An antibody Fv against ribosomal protein bS6

The starting design is an antibody Fv, a heavy and a light variable domain, for which the model finds no dependable position on its target. That target is the small ribosomal subunit protein bS6 from Candidatus Tremblaya phenacola.

Target sequence: MNHYEIVYLMDAVNNKESASFFRELSGTVLSVGGLVHRYESWGKHILSYVIKNTPTAYYYCMNIECSCDSLIKINTKLKQNRTLLRFLIVKRKYKPTCKSVFIKALEKDNPSQDQKE

Starting design: VH: EVQLQESGPGLVKPSETLSLTCTVSGFSLSSYGVSWVRQPPGKGLEWLGVMYAGGYTVYNSVFKSRLTISKDNSKNQVSLKLSSVTAADTAVYYCARTEFGELYLAYWGQGTLVTVSS VL: DIVLTQSPDSLAVSLGERATINCRASESLLFLGNNRLHWFQQKPGQPPKLLIYRASTRASGIPDRFSGSGSRTDFTLTISSLQAEDVAVYYCHQNDPFSQTFGGGTKVEIK

Computed backbone of the complex, before any changes:
Amino acid sequence: MNHYEIVYLMDAVNNKESASFFRELSGTVLSVGGLVHRYESWGKHILSYVIKNTPTAYYYCMNIECSCDSLIKINTKLKQNRTLLRFLIVKRKYKPTCKSVFIKALEKDNPSQDQKE
Amino acid sequence: EVQLQESGPGLVKPSETLSLTCTVSGFSLSSYGVSWVRQPPGKGLEWLGVMYAGGYTVYNSVFKSRLTISKDNSKNQVSLKLSSVTAADTAVYYCARTEFGELYLAYWGQGTLVTVSS
Amino acid sequence: DIVLTQSPDSLAVSLGERATINCRASESLLFLGNNRLHWFQQKPGQPPKLLIYRASTRASGIPDRFSGSGSRTDFTLTISSLQAEDVAVYYCHQNDPFSQTFGGGTKVEIK
């Protein structure tokens, strides 16, 4: 069992289906014996160059745990997906224990009105 | 050859705990999940929950407070426990393999009838 | 939870005629181009048998007379020419990774 981080990008059209994609990817991870440790929306960002005629993308980060063999199957599922602009899978030493640096920075700049107890 | 077989006592007293075992062969519980489904006599199918291959469990919210699903990979067994049973829990109980990638239920056990009666 | 409503509750059809069973979902079952809606046949004393998965794909060994159609919330199982061995109860099923549900069933009989 290894720890992986999946960063994936959606255009504005397909981002309307982001909840559906999250459930599908989570189901795939669970179906191959993996676990989902963290899921974050990193928001909309301007791309350094246009991908498929799209200058902006919505970024997502999912941290999972699975075997190497299971990761191959997850990767194949992601490659077959037509709704992603791009994805990247990176191996990590440890599972995440807290919010990413990106989410912490975003919360520092915008103290949430959702902070009610 | 993929096979699932349910086993356990056929009679359980009200207020006690129903305990069943699904014994699997032809596949590894480290690679596939197992769902529990029941059917009261003359009624439809009810999904109870799933034990995913990685050890994550999901329960039908109706049964969540009374239901525990566990497994032993070395024994090829998935267990179901339903506490505080009543006559409404009388049913045929099935286990079914959760298919890889798409999670549909292609392989089922033959089922075991559990009757809740004094 | 996603509610699946089947209609009719029971259906009587003459041998060789078409049987049509409907399933309506309370939410869209279309996930990334695939409908997570499946059809099962159950004969007395037997476990359910998978007929159709992903709304329209026949499972291995299922005769051509069984077909599935529909998308999102409205789905249909069709038996194009009913045979005697098709007398059974038919269930639709949705398999969200966090909550699965079955329809109430449709009993099909020979008229």

Residues are numbered sequentially along each chain, not by an antibody scheme. Binder residues are called heavy or light, and the rest belong to the target. Every structure and every change in binding here comes from computation, and none from measurement.

What happens when heavy Y56W enlarges an aromatic side chain in CDR-H2?

The modelled interaction gets weaker. Neither version has a reliable placement, so contacts cannot explain why. The starting sequence remains the working design, the best so far, on which each candidate is built and against which it is judged.

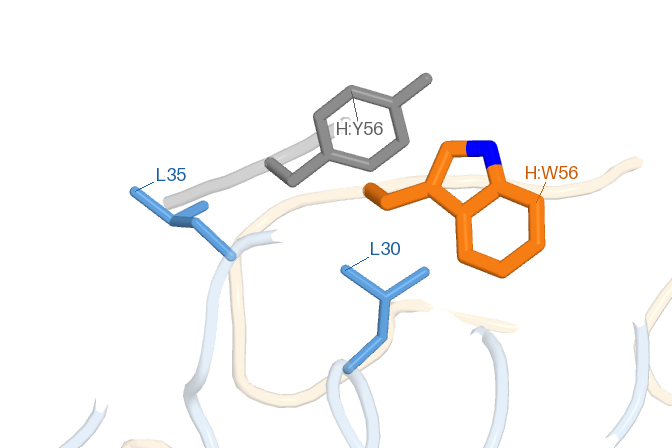
Heavy Y56W with target L30 and L35, the old side chain in gray, the new one in orange and target residues in blue. Only one of the repeated predictions is pictured each time, with dashes for its possible hydrogen bonds; the text counts only contacts that most of the models share.

How does heavy G101P, in CDR-H3, fare?

It is a predicted loss and is dropped. Proline restricts the backbone and removes an NH group that glycine offers, but without a settled complex it is unclear whether either matters.

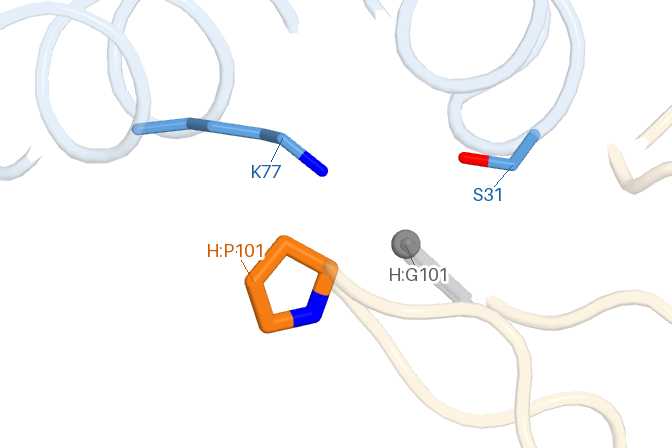
Heavy G101P with target S31 and K77.

Back in CDR-H2, what does heavy A53L do?

This candidate scores below the working design. The added hydrophobic bulk leaves the binder's position unresolved, so there is no contact to blame, and alanine stays.

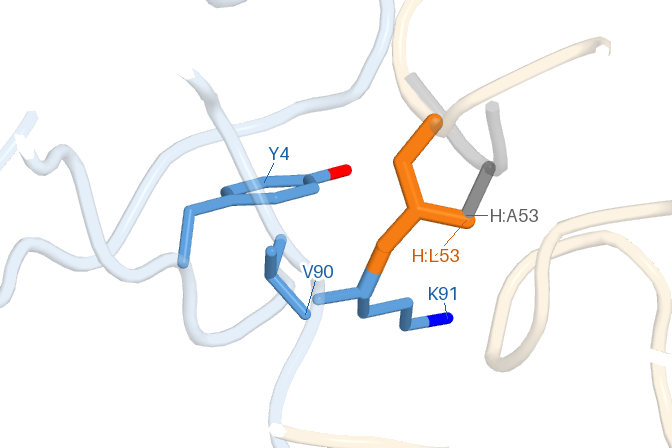
Heavy A53L with target Y4, V90 and K91, the old binder overlaid on the new pose.

What if light F98E puts an acid in CDR-L3?

The candidate is less likely to bind, by the model, and is set aside. Glutamate is costlier to bury than phenylalanine, though both poses are too uncertain to show that this is the cause.

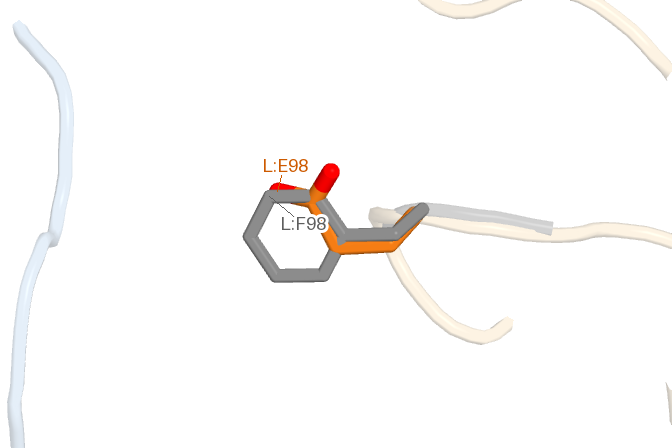
Light F98E, the old binder overlaid on the new pose, with no target residue near enough to draw.

Does heavy Y52H, in CDR-H2, help or hurt?

It hurts: the modelled interaction weakens, and tyrosine is retained. Histidine has a smaller, more polar ring, but again no trustworthy contacts are available to compare.

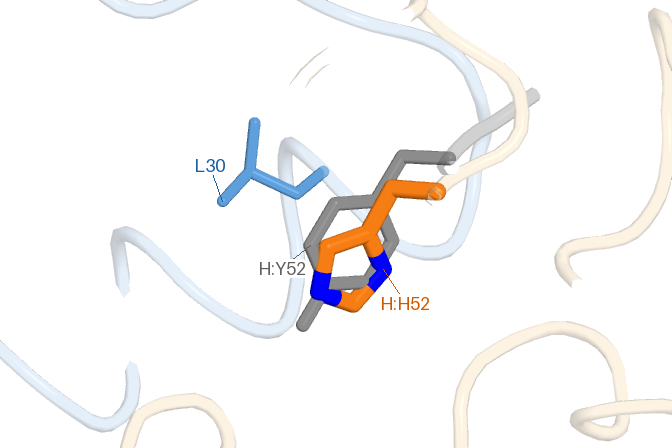
Heavy Y52H with target L30.

What comes of light L32F, in CDR-L1?

A predicted gain, and the candidate becomes the working design. The binder now takes a definite position, with light F32 against target F21, E24, K77 and N81. A broad, flat ring plausibly fits better than leucine between the target's own phenylalanine and the carbon stretches of its glutamate and lysine.

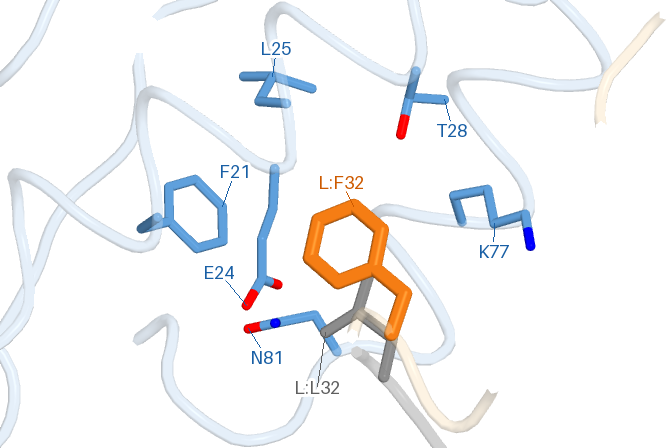
Light L32F with target F21, E24, K77 and N81, the old binder overlaid on the new pose.

How do heavy G54R in CDR-H2 and heavy F100P in CDR-H3 do together?

The modelled interaction gets stronger, and both are carried forward. Heavy G54 only grazes target G33 and L35, whereas the arginine lies along M1, G33, G34 and L35 and forms a salt bridge with E65. Heavy P100 keeps the phenylalanine's contact with target V32 but gives up K73. The binder shifts, losing a backbone-to-backbone hydrogen bond between heavy G101 and target S31. The new charge pair is an attractive explanation, but neither substitution is tested alone.

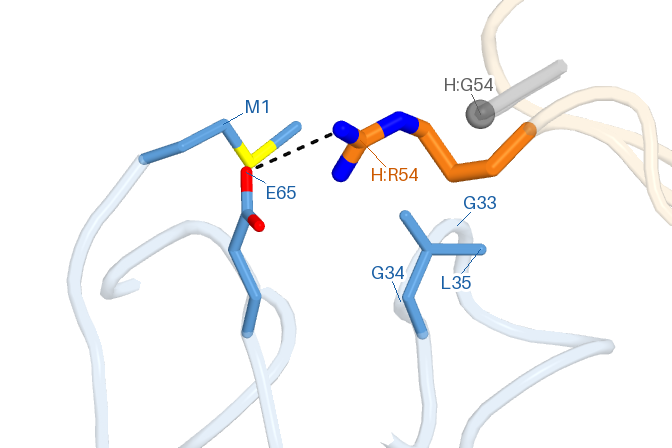
Heavy G54R with target M1, G33, G34, L35 and E65.

What about two tryptophans, heavy R54W in CDR-H2 and heavy E102W in CDR-H3?

The predicted loss is large, and neither is kept. In the working design, heavy R54 pairs with target E65 and heavy E102 with target K77. Tryptophan can form neither salt bridge, and the model can no longer place the binder reliably. Lost charge or added bulk at either site could be responsible.

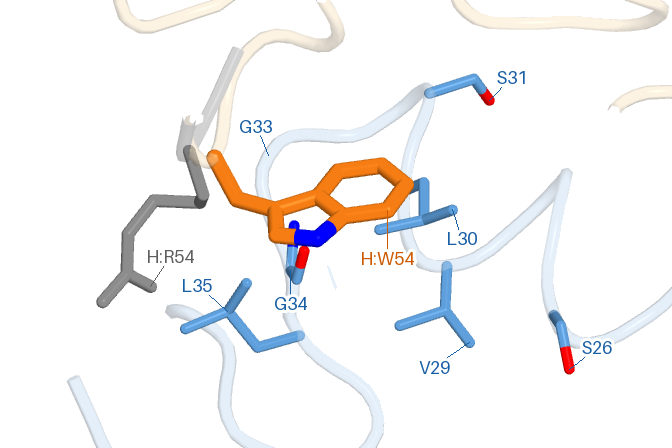
Heavy R54W overlaid on the earlier design's pose, with target residues including L30, G33, G34 and L35.

Where does light F31L, in CDR-L1, leave the design?

It scores above the working design and takes its place. Leucine rests against target S20 and E24, just as phenylalanine does, so the contacts do not explain the difference. The smaller side chain may simply sit more comfortably next to light F32.

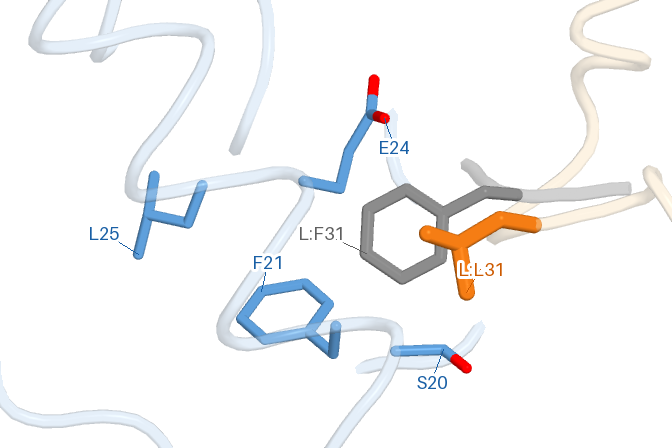
Light F31L with target S20, F21, E24 and L25.

What is the effect of heavy V58N, in CDR-H2?

The candidate is less likely to bind, by the model, so valine stays. Valine just brushes target N110, and asparagine finds no lasting partner. As the binder shifts, heavy T57 loses its hydrogen bond to N110, heavy K64 leaves P111 and light F98 leaves L30. These losses seem to outweigh a new hydrogen bond from heavy R54 to the G33 backbone and a new contact between light P97 and R23.

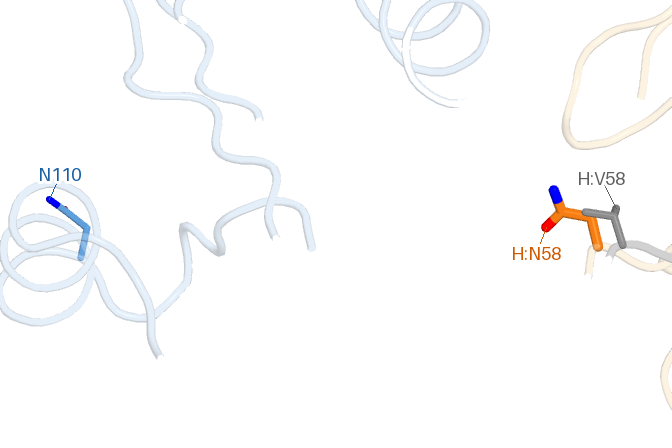
Heavy V58N with target N110.

How does the model judge heavy Y59F in CDR-H2 combined with light R36W in CDR-L1?

The pair scores far below the working design and is discarded. Before the change, heavy Y59 skims target N110 and S112, while light R36 lies against E24 and forms a salt bridge with it. Afterwards the binder has no clear position. Losing that bridge is a plausible cause, but its effect cannot be separated from that of the missing tyrosine hydroxyl.

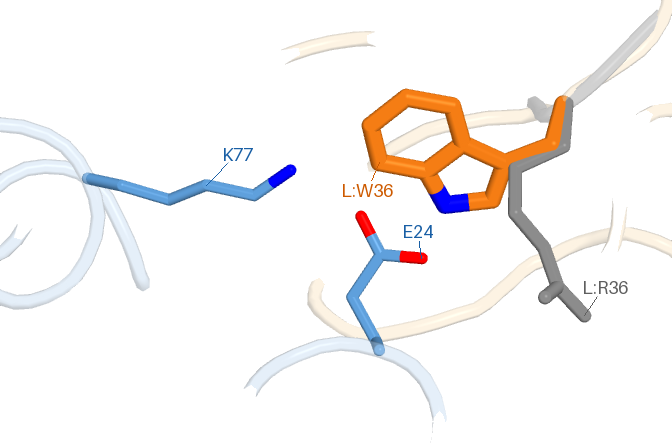
Light R36W overlaid on the earlier design's pose, with target E24 and K77.

What follows from light P97L, in CDR-L3?

The modelled interaction gets much weaker, so proline remains. Light P97 sits against target G27, where the lack of a side chain allows close approach to the helix. With leucine the placement becomes uncertain. It may be too long for that spot, or the loop may need proline's stiffness.

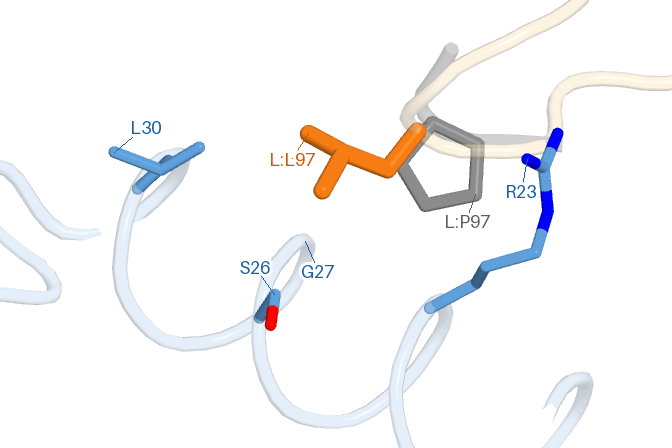
Light P97L with target R23, S26, G27 and L30.

And if heavy T57P in CDR-H2 is joined by light R36Q in CDR-L1?

The result is a predicted loss, and both are left behind. Heavy T57 hydrogen-bonds to target Q113 and, through its backbone, to N110, whereas proline holds no consistent contact. Neutral light Q36 reduces the salt bridge with E24 to a glancing touch. The binder also moves, parting heavy K64 from P111 and light F98 from L106. Both substitutions remove polar interactions, so either may contribute.

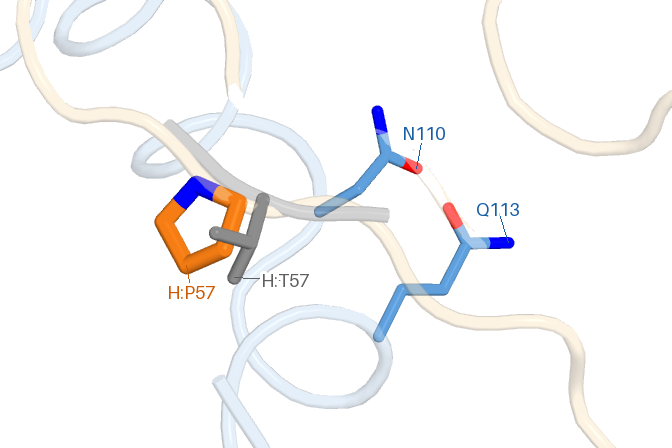
Heavy T57P with target N110 and Q113.

What does heavy G101M do in CDR-H3?

It makes the design more likely to bind, by the model, and is adopted. In the working design, the glycine backbone hydrogen-bonds to target S31 and K77. Methionine keeps those bonds and lays its side chain among T28, V32, K73 and K77. It probably fills a largely nonpolar patch while leaving the backbone free in a way that proline, tried earlier, would not. Elsewhere, heavy R54 gains a hydrogen bond to the G33 backbone but leaves M1, heavy Y52 leaves S31, and heavy T57 loses its bond to N110.

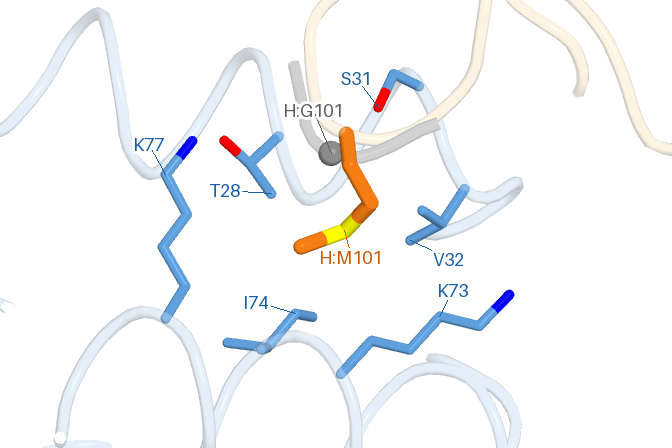
Heavy G101M with target T28, S31, V32, K73, I74 and K77.

How does heavy Y52R, in CDR-H2, compare?

It scores far below the working design and is not kept. The tyrosine leans on target L30, and with arginine the complex loses its defined arrangement. A flexible, charged side chain is presumably a poor partner for that leucine.

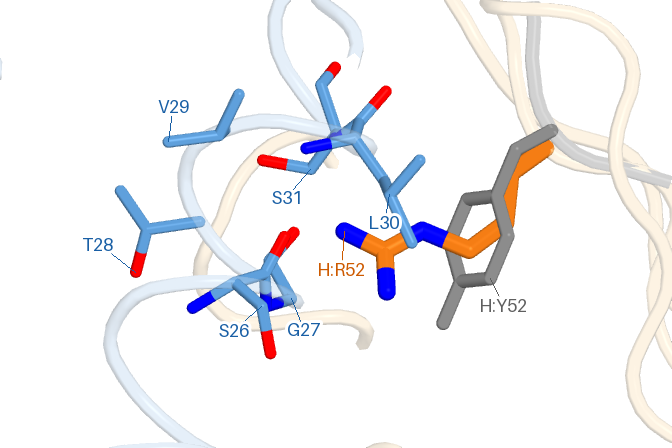
Heavy Y52R overlaid on the earlier design's pose, with target S26 through S31.

What happens when light D96R reverses a charge in CDR-L3?

The model predicts a large loss, and aspartate stays. Light D96 forms a salt bridge with target R23, while the arginine instead hydrogen-bonds to S20. Light P97 picks up contacts with R23 and E24, and light F98 with G27, yet these apparently cannot make up for replacing an attractive charge pair with like charges.

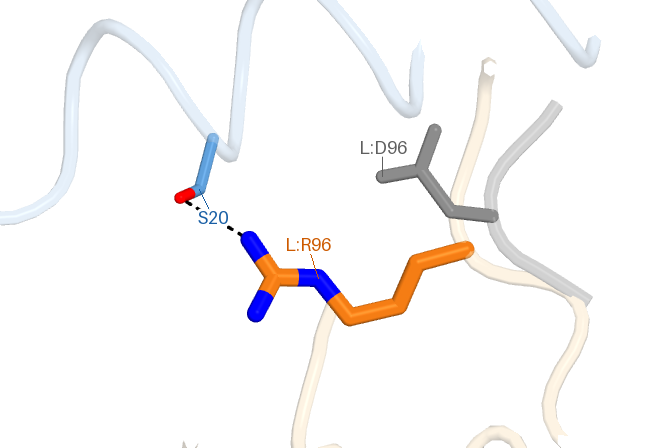
Light D96R with target S20, the old binder overlaid on the new pose.

What about a small side chain in CDR-H2, with heavy Y52S?

The candidate is far less likely to bind, by the model, and is rejected. Serine removes the ring that meets target L30, and no reliable placement remains. Since histidine, arginine and serine all fall short of tyrosine, the position seems to want a large aromatic face.

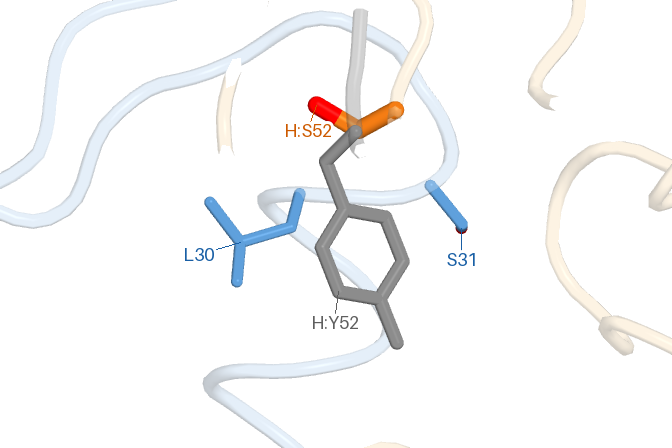
Heavy Y52S with target L30 and S31.

The best design overall carries heavy G54R, F100P and G101M with light F31L and L32F. It scores far above the start, and its interface is predicted with confidence.

Final design: VH: EVQLQESGPGLVKPSETLSLTCTVSGFSLSSYGVSWVRQPPGKGLEWLGVMYARGYTVYNSVFKSRLTISKDNSKNQVSLKLSSVTAADTAVYYCARTEPMELYLAYWGQGTLVTVSS VL: DIVLTQSPDSLAVSLGERATINCRASESLLLFGNNRLHWFQQKPGQPPKLLIYRASTRASGIPDRFSGSGSRTDFTLTISSLQAEDVAVYYCHQNDPFSQTFGGGTKVEIK

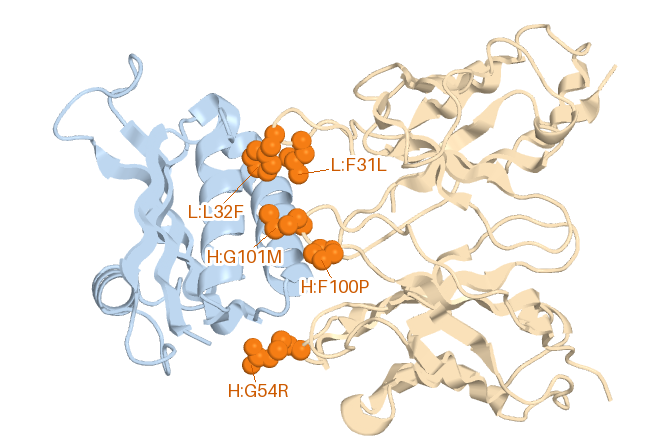
The whole final complex, with the target in pale blue, the binder in pale orange and side chains that differ from the start as orange spheres.

Against this target, the predictions favor nonpolar side chains covering the helix from S20 to V32 and its neighbors. Aromatic rings suit light F32, beside target F21, and heavy Y52, heavy Y56 and light F98, around L30. Flexible, hydrophobic heavy M101 suits the patch of T28, V32, K73 and K77, with its backbone available for hydrogen bonds. Compact light P97 and heavy L103 cover G27, and leucine is preferred to phenylalanine at light position 31, by S20 and E24. Around this core the model favors complementary charges: heavy R54 for target E65, and light D96 for target R23.

The predictions argue against reversing the charge of light D96, putting small or more polar residues at heavy Y52, or exchanging light P97 for leucine. Removing charge at heavy R54, heavy E102 or light R36 also looks risky, though that evidence comes only from paired substitutions. Tryptophan is disfavored in every candidate that contains it, which suggests that added bulk helps only where its shape and chemistry match the target's surface.